Residue replacements in a minibinder against a TetR/AcrR family regulator

The target is a TetR/AcrR family transcriptional regulator from Mucilaginibacter.

Target sequence: MSKAEEKKQHIIERAAILFNEKGIAGTSVDEIIAAANTSKGCFYGHFESKEEIAQDAVDLLFKKLTDRRTITFNKHTTAIAKLGAFMDNNKNPLASYIDGGCPIVNFSTEADDTNPVIKKKVKTMVDTTISLFTNIIQDGIDSGELSDTIIPNEFATRMLVSIEGANAICRVLNSTKPMLMTINSLKAELASYAKVTQNL

Starting minibinder: NYDDYDPGNENSAINAIQMAHLPFVYSPEPNASEFVAFIRRVLAGTDSLRVKEAAAKALYDYLDLREPSPEVRAALLEVLEDIERS

In silico complex, binder last:
């Protein structure tokens, strides 16, 4: 990576932190310049506007989430283990993996009525996440791990909605209790679909 | 490594596409040829309609979110035509 590309990437990284903490609308170009320890000339040499860098910053944050998810799922083989590990990664919203809370929640609520470009990125992140969880559950059904009475898309959707809601609520309440209650309930429900091998 | 899946298993192939899908879309590096090559390798191992639909979704999302790549568009059209024949 060239020195120019490294500087561009550094500006994106600093902007992403600010955007996730304060929102895109709540962050000025001057704040990005200061946080990146750079100049207006350097910033505008790479980006025409805040809106341009916001796209790159959201892409960076979503890449961090998908990379972590890939690592987590690759450590496990069963649906219960994979989804349980995903839920456990979310158990402390007060010390979140990405500073400022979950980017899915943050950019969903900011962009849904006001920023169609960012909304598209969030929609695809959500749709693909639900589809991935759905297929993990279906694989559990097909392998005999899970009863076919679970409805994969419905559980996957409810799990994501509940975890993301708890991410936001825990941070407002300054408490991990809503998330821990949510995770315990989801794990108990998922486990209730487990096929028990009794007579081995 | 996105090639670590069971090509004969429908759910394994769909998982591979879904695991790779957004990392390709969100990567800062030029990757259209690599993405198309990966999708074609997965599709070469299966006749599954569900796998073809997952592939089409991933190719479409690349075009919609990342860039209008002629190579990715050509791959999408090939998959959609193949789905129609099924």
């Amino acid at each position: 990576m060239s020195k120019a590309e490294e500087k561009k990437q550094h500006i994106i990284e600093r902007a992403a932190i600010l955007f996730n903490e304060k929102g895109i609308a709540g962050t000025s170009v001057d704040e990005i310049i200061a946080a990146a320890n750079t100049s207006k000339g350097c910033f505008y040499g790479h980006f025409e506007s805040k809106e341009e860098i916001a796209q790159d910053a959201v892409d960076l944050l979503f890449k961090k989430l998908t990379d972590r998810r890939t690592i987590t799922f690759n450590k496990h083989t069963t649906a219960i283990a994979k989804l349980g590990a995903f839920m456990d990664n979310n158990k402390n919203p007060l010390a979140s993996y990405i500073d400022g809370g979950c980017p899915i929640v943050n950019f969903s609520t900011e962009a849904d009525d006001t920023n169609p470009v960012i909304k598209k990125k969030v929609k695809t992140m959500v749709d693909t996440t639900i589809s991935l969880f759905t297929n993990i559950i279906q694989d559990g059904i097909d392998s005999g791990e899970l009863s076919d009475t679970i409805i994969p898309n419905e559980f996957a959707t409810r799990m994501l909605v509940s975890i993301e809601g708890a991410n936001a609520i825990c941070r407002v309440l300054n408490s991990t209790k809503p998330m821990l209650m949510t995770i315990n309930s989801l794990k108990a429900e998922l486990a209730s679909y487990a096929k028990v091998t009794q007579n081995l | 490594n996105y090639d670590d899946y069971d090509p004969g298993n429908e759910n394994s192939a769909i998982n591979a596409i879904q695991m790779a899908h957004l990392p390709f879309v969100y990567s800062p590096e030029p990757n259209a040829s690599e993405f198309v090559a990966f999708i074609r390798r997965v599709l070469a191992g299966t006749d599954s309609l569900r796998v073809k639909e997952a592939a089409a979704k991933a190719l479409y999302d690349y075009l919609d979110l990342r860039e209008p790549s002629p190579e990715v568009r050509a791959a999408l059209l090939e998959v959609l035509e193949d789905i129609e024949r099924s």

Every verdict on binding here, like every structure, comes from computation rather than measurement.

We begin with the starting design as our template and make two replacements in the binder, Leu22→Gln and Pro28→Asp. Leu22, on the first helix, lies against the target's Thr66, Met125 and Thr128, while Pro28, in the following loop, meets its Lys63. This candidate ranks worse. It has no reliable docked arrangement, so we can only suspect that polar groups are poor substitutes for these nonpolar ones.

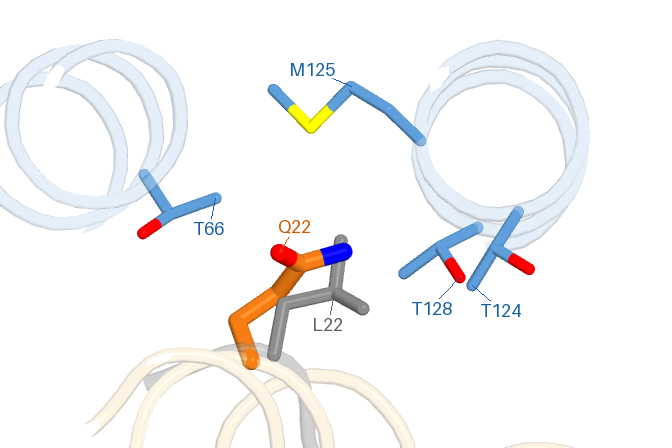
Leu22→Gln, with the old side chain in gray, the new in orange, and target residues Thr66, Thr124, Met125 and Thr128 in blue. Only one of the repeated predictions is pictured each time, with dashes for its possible hydrogen bonds; the text follows the consensus of the predictions, so the two can differ.

Next come Asn15→Lys and Asp61→His. The binder's Asn15 hydrogen-bonds to target Asn135, and its Asp61, on the third helix, rests against target Thr124. Again the result ranks worse, and the binder cannot be placed with confidence. A lost hydrogen bond or the shift toward positive charge could be responsible.

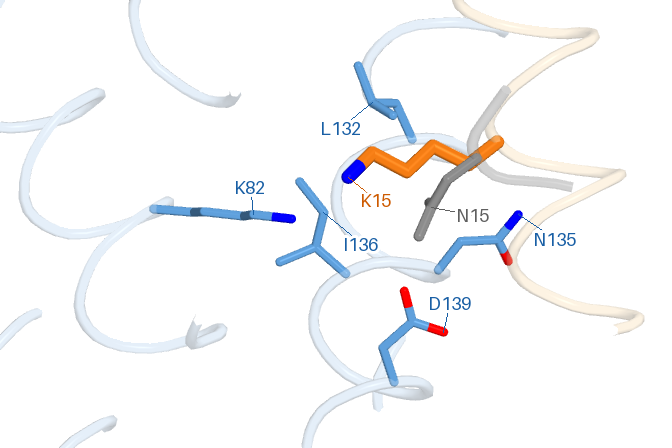
Asn15→Lys beside target Lys82, Asn135 and Asp139.

Now take Pro28→Tyr with Lys57→Asn. The proline touches target Lys63, and the lysine, on the binder's third helix, only grazes target Thr128. The pair ranks below the template. There is no dependable complex to inspect, though proline's rigidity may help shape the loop.

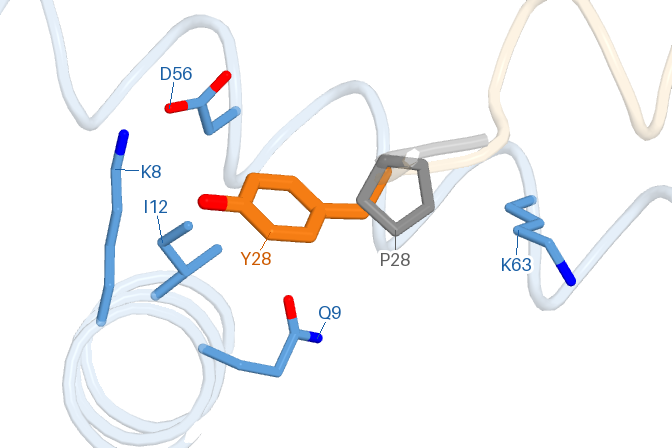
Pro28→Tyr with target Gln9, Asp56 and Lys63.

Back on the first helix, we combine Gln18→His and Leu22→Thr. Gln18 sits against the target's Ser131 and Leu132, and Leu22 against its Thr66, Met125 and Thr128. The ranking falls, and the docking is uncertain. Threonine may be too short and polar to stand in for leucine, but the histidine could matter too.

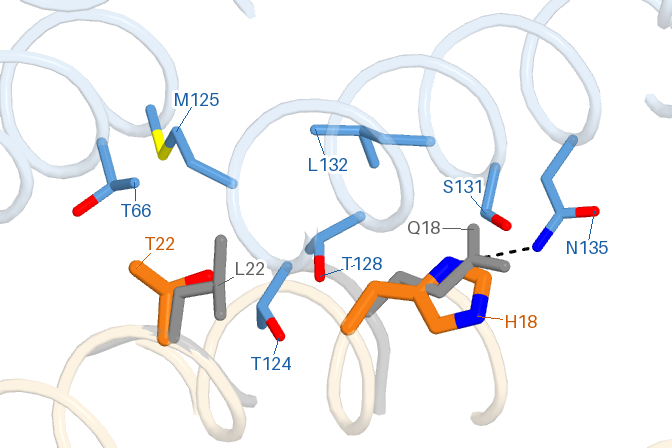
Leu22→Thr and Gln18→His among target Thr66, Met125, Thr128, Ser131 and Leu132.

What about Met19→Glu together with Tyr26→Phe? The methionine contacts the target's Thr70, Phe73 and Leu132, and the tyrosine its Asp59, Phe62 and Lys63. This candidate ranks worse, without a trustworthy pose. Putting a charge against a largely hydrophobic patch is plausibly costly, and so may be removing the tyrosine's hydroxyl.

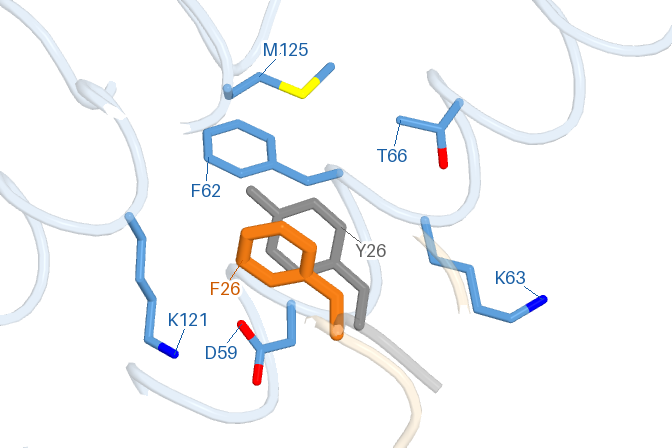
Tyr26→Phe, overlaid on the template's pose, near target Asp59, Phe62 and Lys63.

Another candidate carries Gln18→Pro and Leu65→Gly. Gln18 meets target Ser131 and Leu132, while Leu65, on the third helix, leans on target Lys120, Lys121 and Thr124. It ranks worse than the template and finds no convincing placement. Proline and glycine both tend to destabilize helices, so the binder's own fold may suffer.

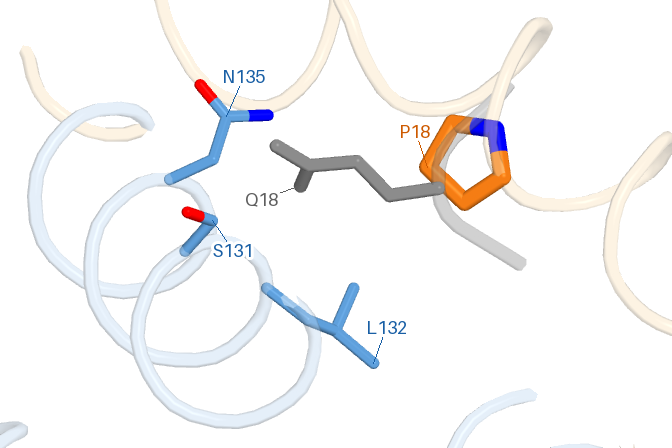
Gln18→Pro, superimposed on the template's pose, with target Ser131, Leu132 and Asn135.

We turn to His21→Leu and Tyr26→Ala, both on the first helix. The histidine touches target Thr128, and the tyrosine spans target Asp59, Phe62 and Lys63. Together they rank worse, leaving the binding mode unresolved. Alanine removes a broad aromatic surface, a likely cost, although this candidate alone cannot separate the two replacements.

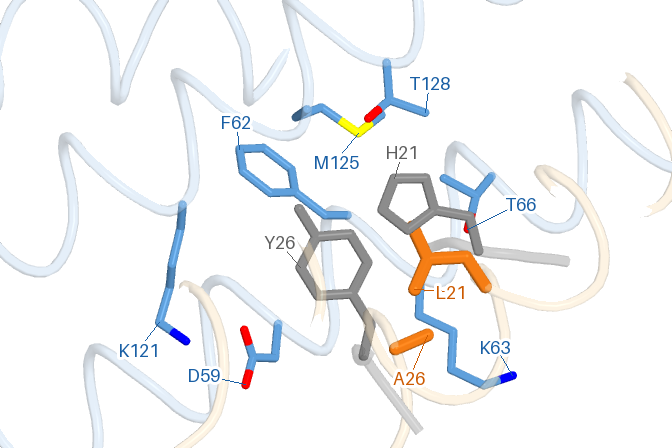
Tyr26→Ala and His21→Leu, laid onto the template's pose, with target Asp59, Phe62, Lys63 and Thr128.

Consider Ile14→Thr with Leu22→Phe. Ile14 just brushes target Asn135, and Leu22 lies among target Thr66, Met125 and Thr128. The outcome is a worse ranking, with no reliable contacts to read. Phenylalanine keeps position 22 hydrophobic, so size and shape may matter there, unless the threonine is at fault.

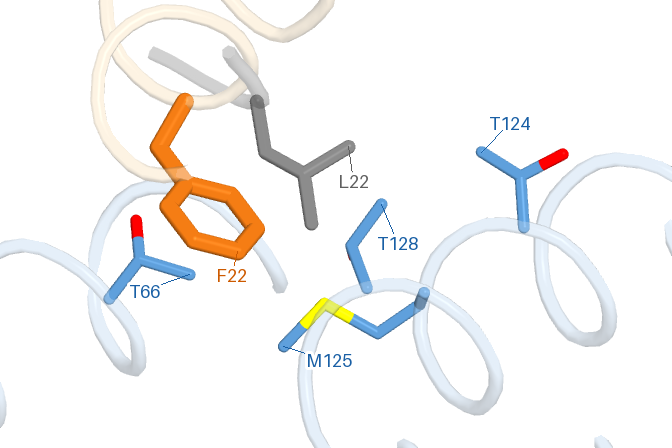
Leu22→Phe beside target Thr66, Thr124, Met125 and Thr128.

Still on the first helix, we try Asn11→Ser and Pro23→Ile. Asn11 has a backbone hydrogen bond with the target's Asn135, touches its Asp139 and hydrogen-bonds to its Asp142. Pro23 rests on target Thr66. This candidate ranks better and becomes the template. Serine preserves the asparagine's contacts, and isoleucine only skims target Thr66 and Thr70. Elsewhere, target Met125 loses contact with binder Leu22 and meets binder Tyr26, which hydrogen-bonds to its backbone. Binder Glu29 also comes near the like-charged target Glu5. Removing a proline may let the helix settle differently, but we cannot credit either replacement alone.

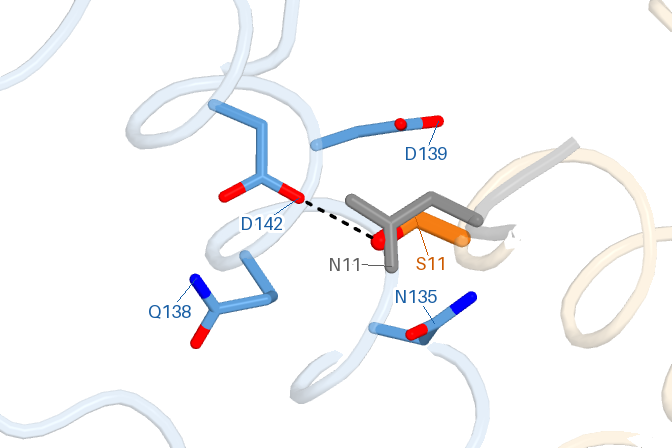
Asn11→Ser with target Asn135, Gln138, Asp139 and Asp142.

On this template we make Asn15→Gln and Gln18→Thr. Asn15 now hydrogen-bonds to target Asn135 and Asp139, and Gln18 still touches target Ser131 and Leu132. The ranking is about level, so the template stays. Thr18 keeps those neighbors, while Gln15 instead bonds to target Lys82 and touches target Ile136. The binder loses Ser11's backbone hydrogen bond and Pro28's contact, but also the like-charge approach at Glu29. Gains and losses may roughly cancel.

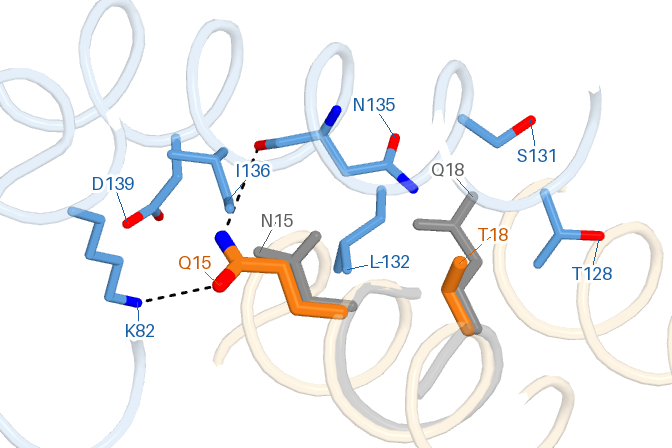
Gln18→Thr and Asn15→Gln with target Lys82, Ser131, Leu132, Asn135 and Ile136.

Next we pair Asn9→Glu with Met19→Phe. Asn9, in a loop, lightly touches target Asp139, and Met19 lies against target Thr70 and Leu132. The candidate ranks worse. Glu9 holds no consistent contact, perhaps because the aspartate repels it. Phe19 keeps the methionine's partners and adds target Phe73, so its contacts do not explain the decline.

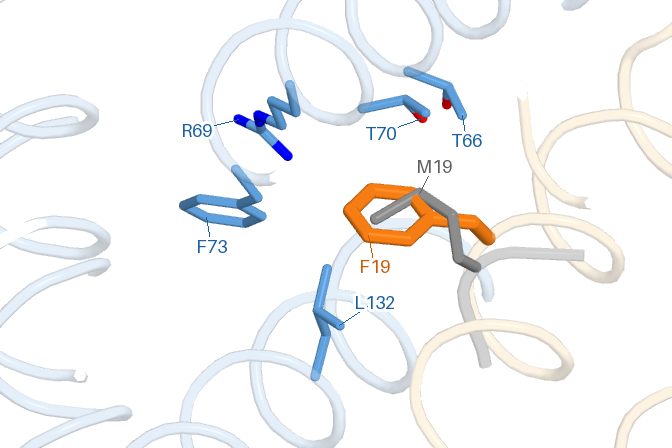
Met19→Phe among target Thr70, Phe73 and Leu132.

Here are Asn15→Ala and Tyr26→Lys. The asparagine bonds to target Asn135 and Asp139. The tyrosine contacts the target's Asp59, Phe62, Lys63 and Met125, and hydrogen-bonds to the backbone of its Lys121 and Met125. This one ranks far worse, with no credible docking. A flexible, charged lysine probably cannot do the work of the ring and its hydroxyl, particularly near the target's own lysines, though the alanine may contribute.

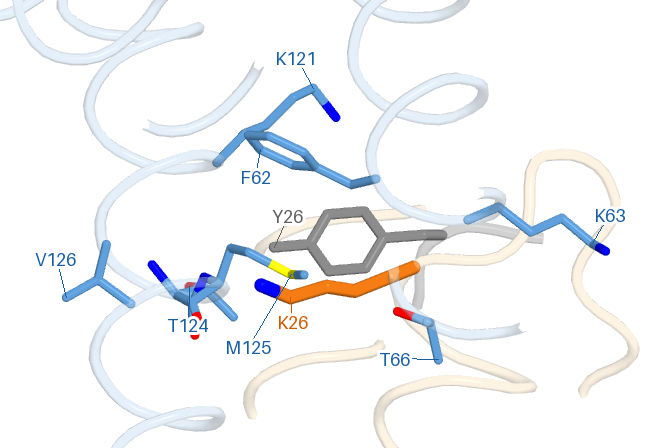
Tyr26→Lys, overlaid on the template's pose, with target Phe62, Lys63, Lys121 and Met125.

Suppose Asn15→Ala comes with Ser11→Glu instead. Both original residues engage target Asn135 and Asp139, and the serine also hydrogen-bonds to target Asp142. The ranking drops a long way, and the binder's position is uncertain. A glutamate facing those aspartates would be expected to repel them, just as the asparagine's hydrogen bonds are taken away.

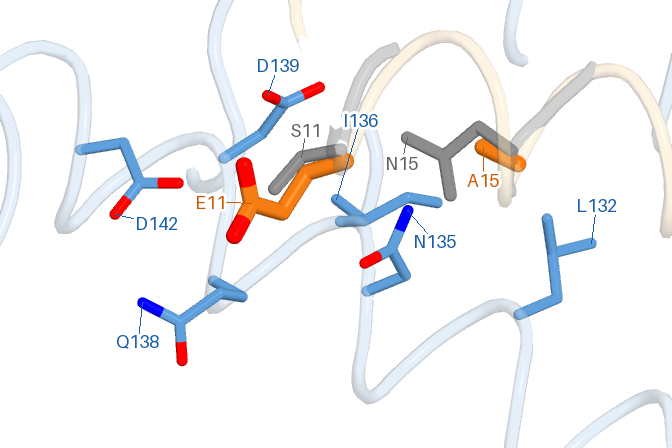
Ser11→Glu and Asn15→Ala, laid onto the template's pose, near target Asn135, Asp139 and Asp142.

We then try Ser11→Lys with Asp64→Gln. Ser11 sits by target Asn135, Asp139 and Asp142, and Asp64, on the third helix, forms a salt bridge with target Lys120. This candidate also ranks far worse and yields no dependable complex. Lysine would seem to complement the acidic patch, so perhaps it is too long for the site, or giving up the salt bridge outweighs any benefit.

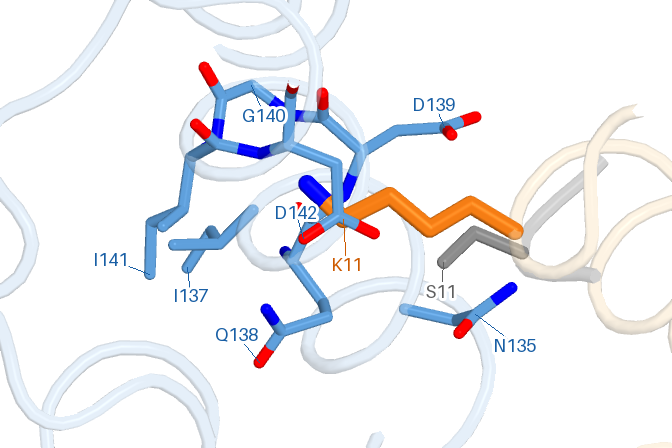
Ser11→Lys, superimposed on the template's pose, with target Asn135, Gln138, Asp139 and Asp142.

Now for Asn1→Glu and His21→Leu. Asn1, at the binder's tip, grazes target Thr70 and Asn74, and His21 rests against target Thr128. The pair ranks far better, and we carry it forward as the template. The new side chains make only light contact, Glu1 with the same partners and Leu21 with target Thr124 and Thr128. However, binder Asn9 gains a hydrogen bond to target Asp139, and binder Gln18 now touches target Thr128 and bonds to the backbone of target Leu132. The benefit may be indirect, with helix-friendly leucine helping to seat its neighbors, though Glu1 could share the credit. The earlier setback with Leu21 now looks more attributable to losing Tyr26.

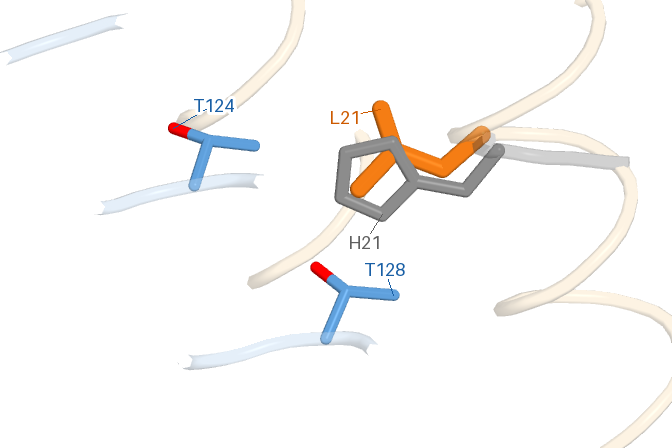
His21→Leu beside target Thr124 and Thr128.

From there we make Asn15→Ala and Gln18→Asn. In this template Asn15 touches target Asn135 without a hydrogen bond. Gln18 contacts the target's Thr128, Ser131 and Leu132, bonding to its Leu132 backbone and its Asn135. The candidate ranks better, and both replacements stay. Ala15 merely brushes target Leu132 and Asn135, while Asn18 keeps the packing and moves its hydrogen bonds to the side chain and backbone of target Ser131. The binder's Glu1 and Ser11 settle against target Thr70 and Asn135 respectively, and its Asn9 bonds to target Asp142. Shorter side chains may allow a snugger fit. Ala15's earlier poor showings may reflect its companion replacements, or a template in which Asn15 still made hydrogen bonds.

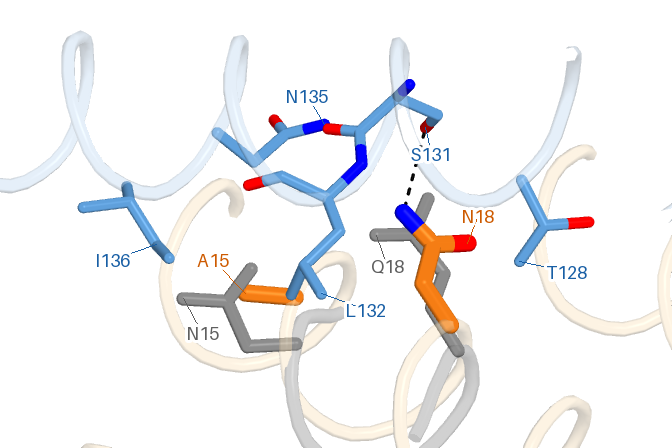
Gln18→Asn and Asn15→Ala with target Thr128, Ser131, Leu132 and Asn135.

That candidate is the best overall, ranking far better than the start, with a confidently predicted interface. It carries Asn1→Glu, Asn11→Ser, Asn15→Ala, Gln18→Asn, His21→Leu and Pro23→Ile.

Final minibinder: EYDDYDPGNESSAIAAINMALLIFVYSPEPNASEFVAFIRRVLAGTDSLRVKEAAAKALYDYLDLREPSPEVRAALLEVLEDIERS

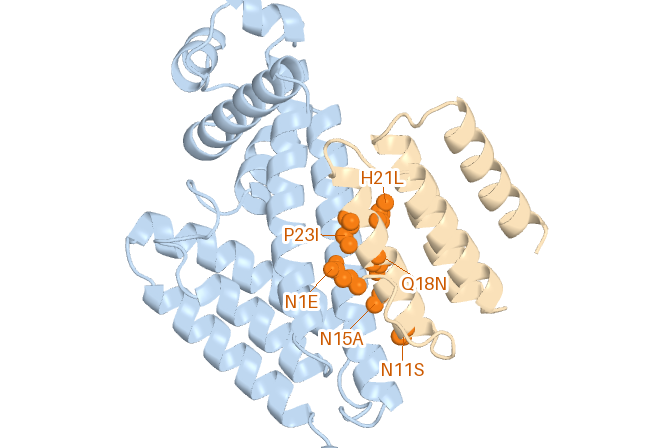
The whole final complex, with the target in pale blue, the binder in pale orange, and side chains that differ from the start as orange spheres.

So what does this target want? Since replacements always come in pairs, preferences at single positions remain inferences. The predictions favor a first helix with a nonpolar face: Met19 against target Thr70, Phe73 and Leu132, Leu22 against target Thr66, Met125 and Thr128, and Tyr26 offering a ring to target Phe62 and hydrogen bonds to the target's backbone. They favor compact polar residues too, Ser11 by target Asn135 and Asp139 and Asn18 at target Ser131, with alanine at 15 alongside that asparagine. Leucine at 21 and isoleucine at 23 accompany better rankings despite little direct contact.

Supporting this face, the binder's Asp61 and Leu65 meet target Thr124, while its Asp64 and Arg66 form salt bridges with target Lys120 and Asp59 respectively. The predictions disfavor candidates with long charged side chains at binder position 11, glutamate at 9 or 19, polar or bulkier substitutes for Leu22, helix-breaking residues at 18 or 65, or the loss of Tyr26 or Pro28.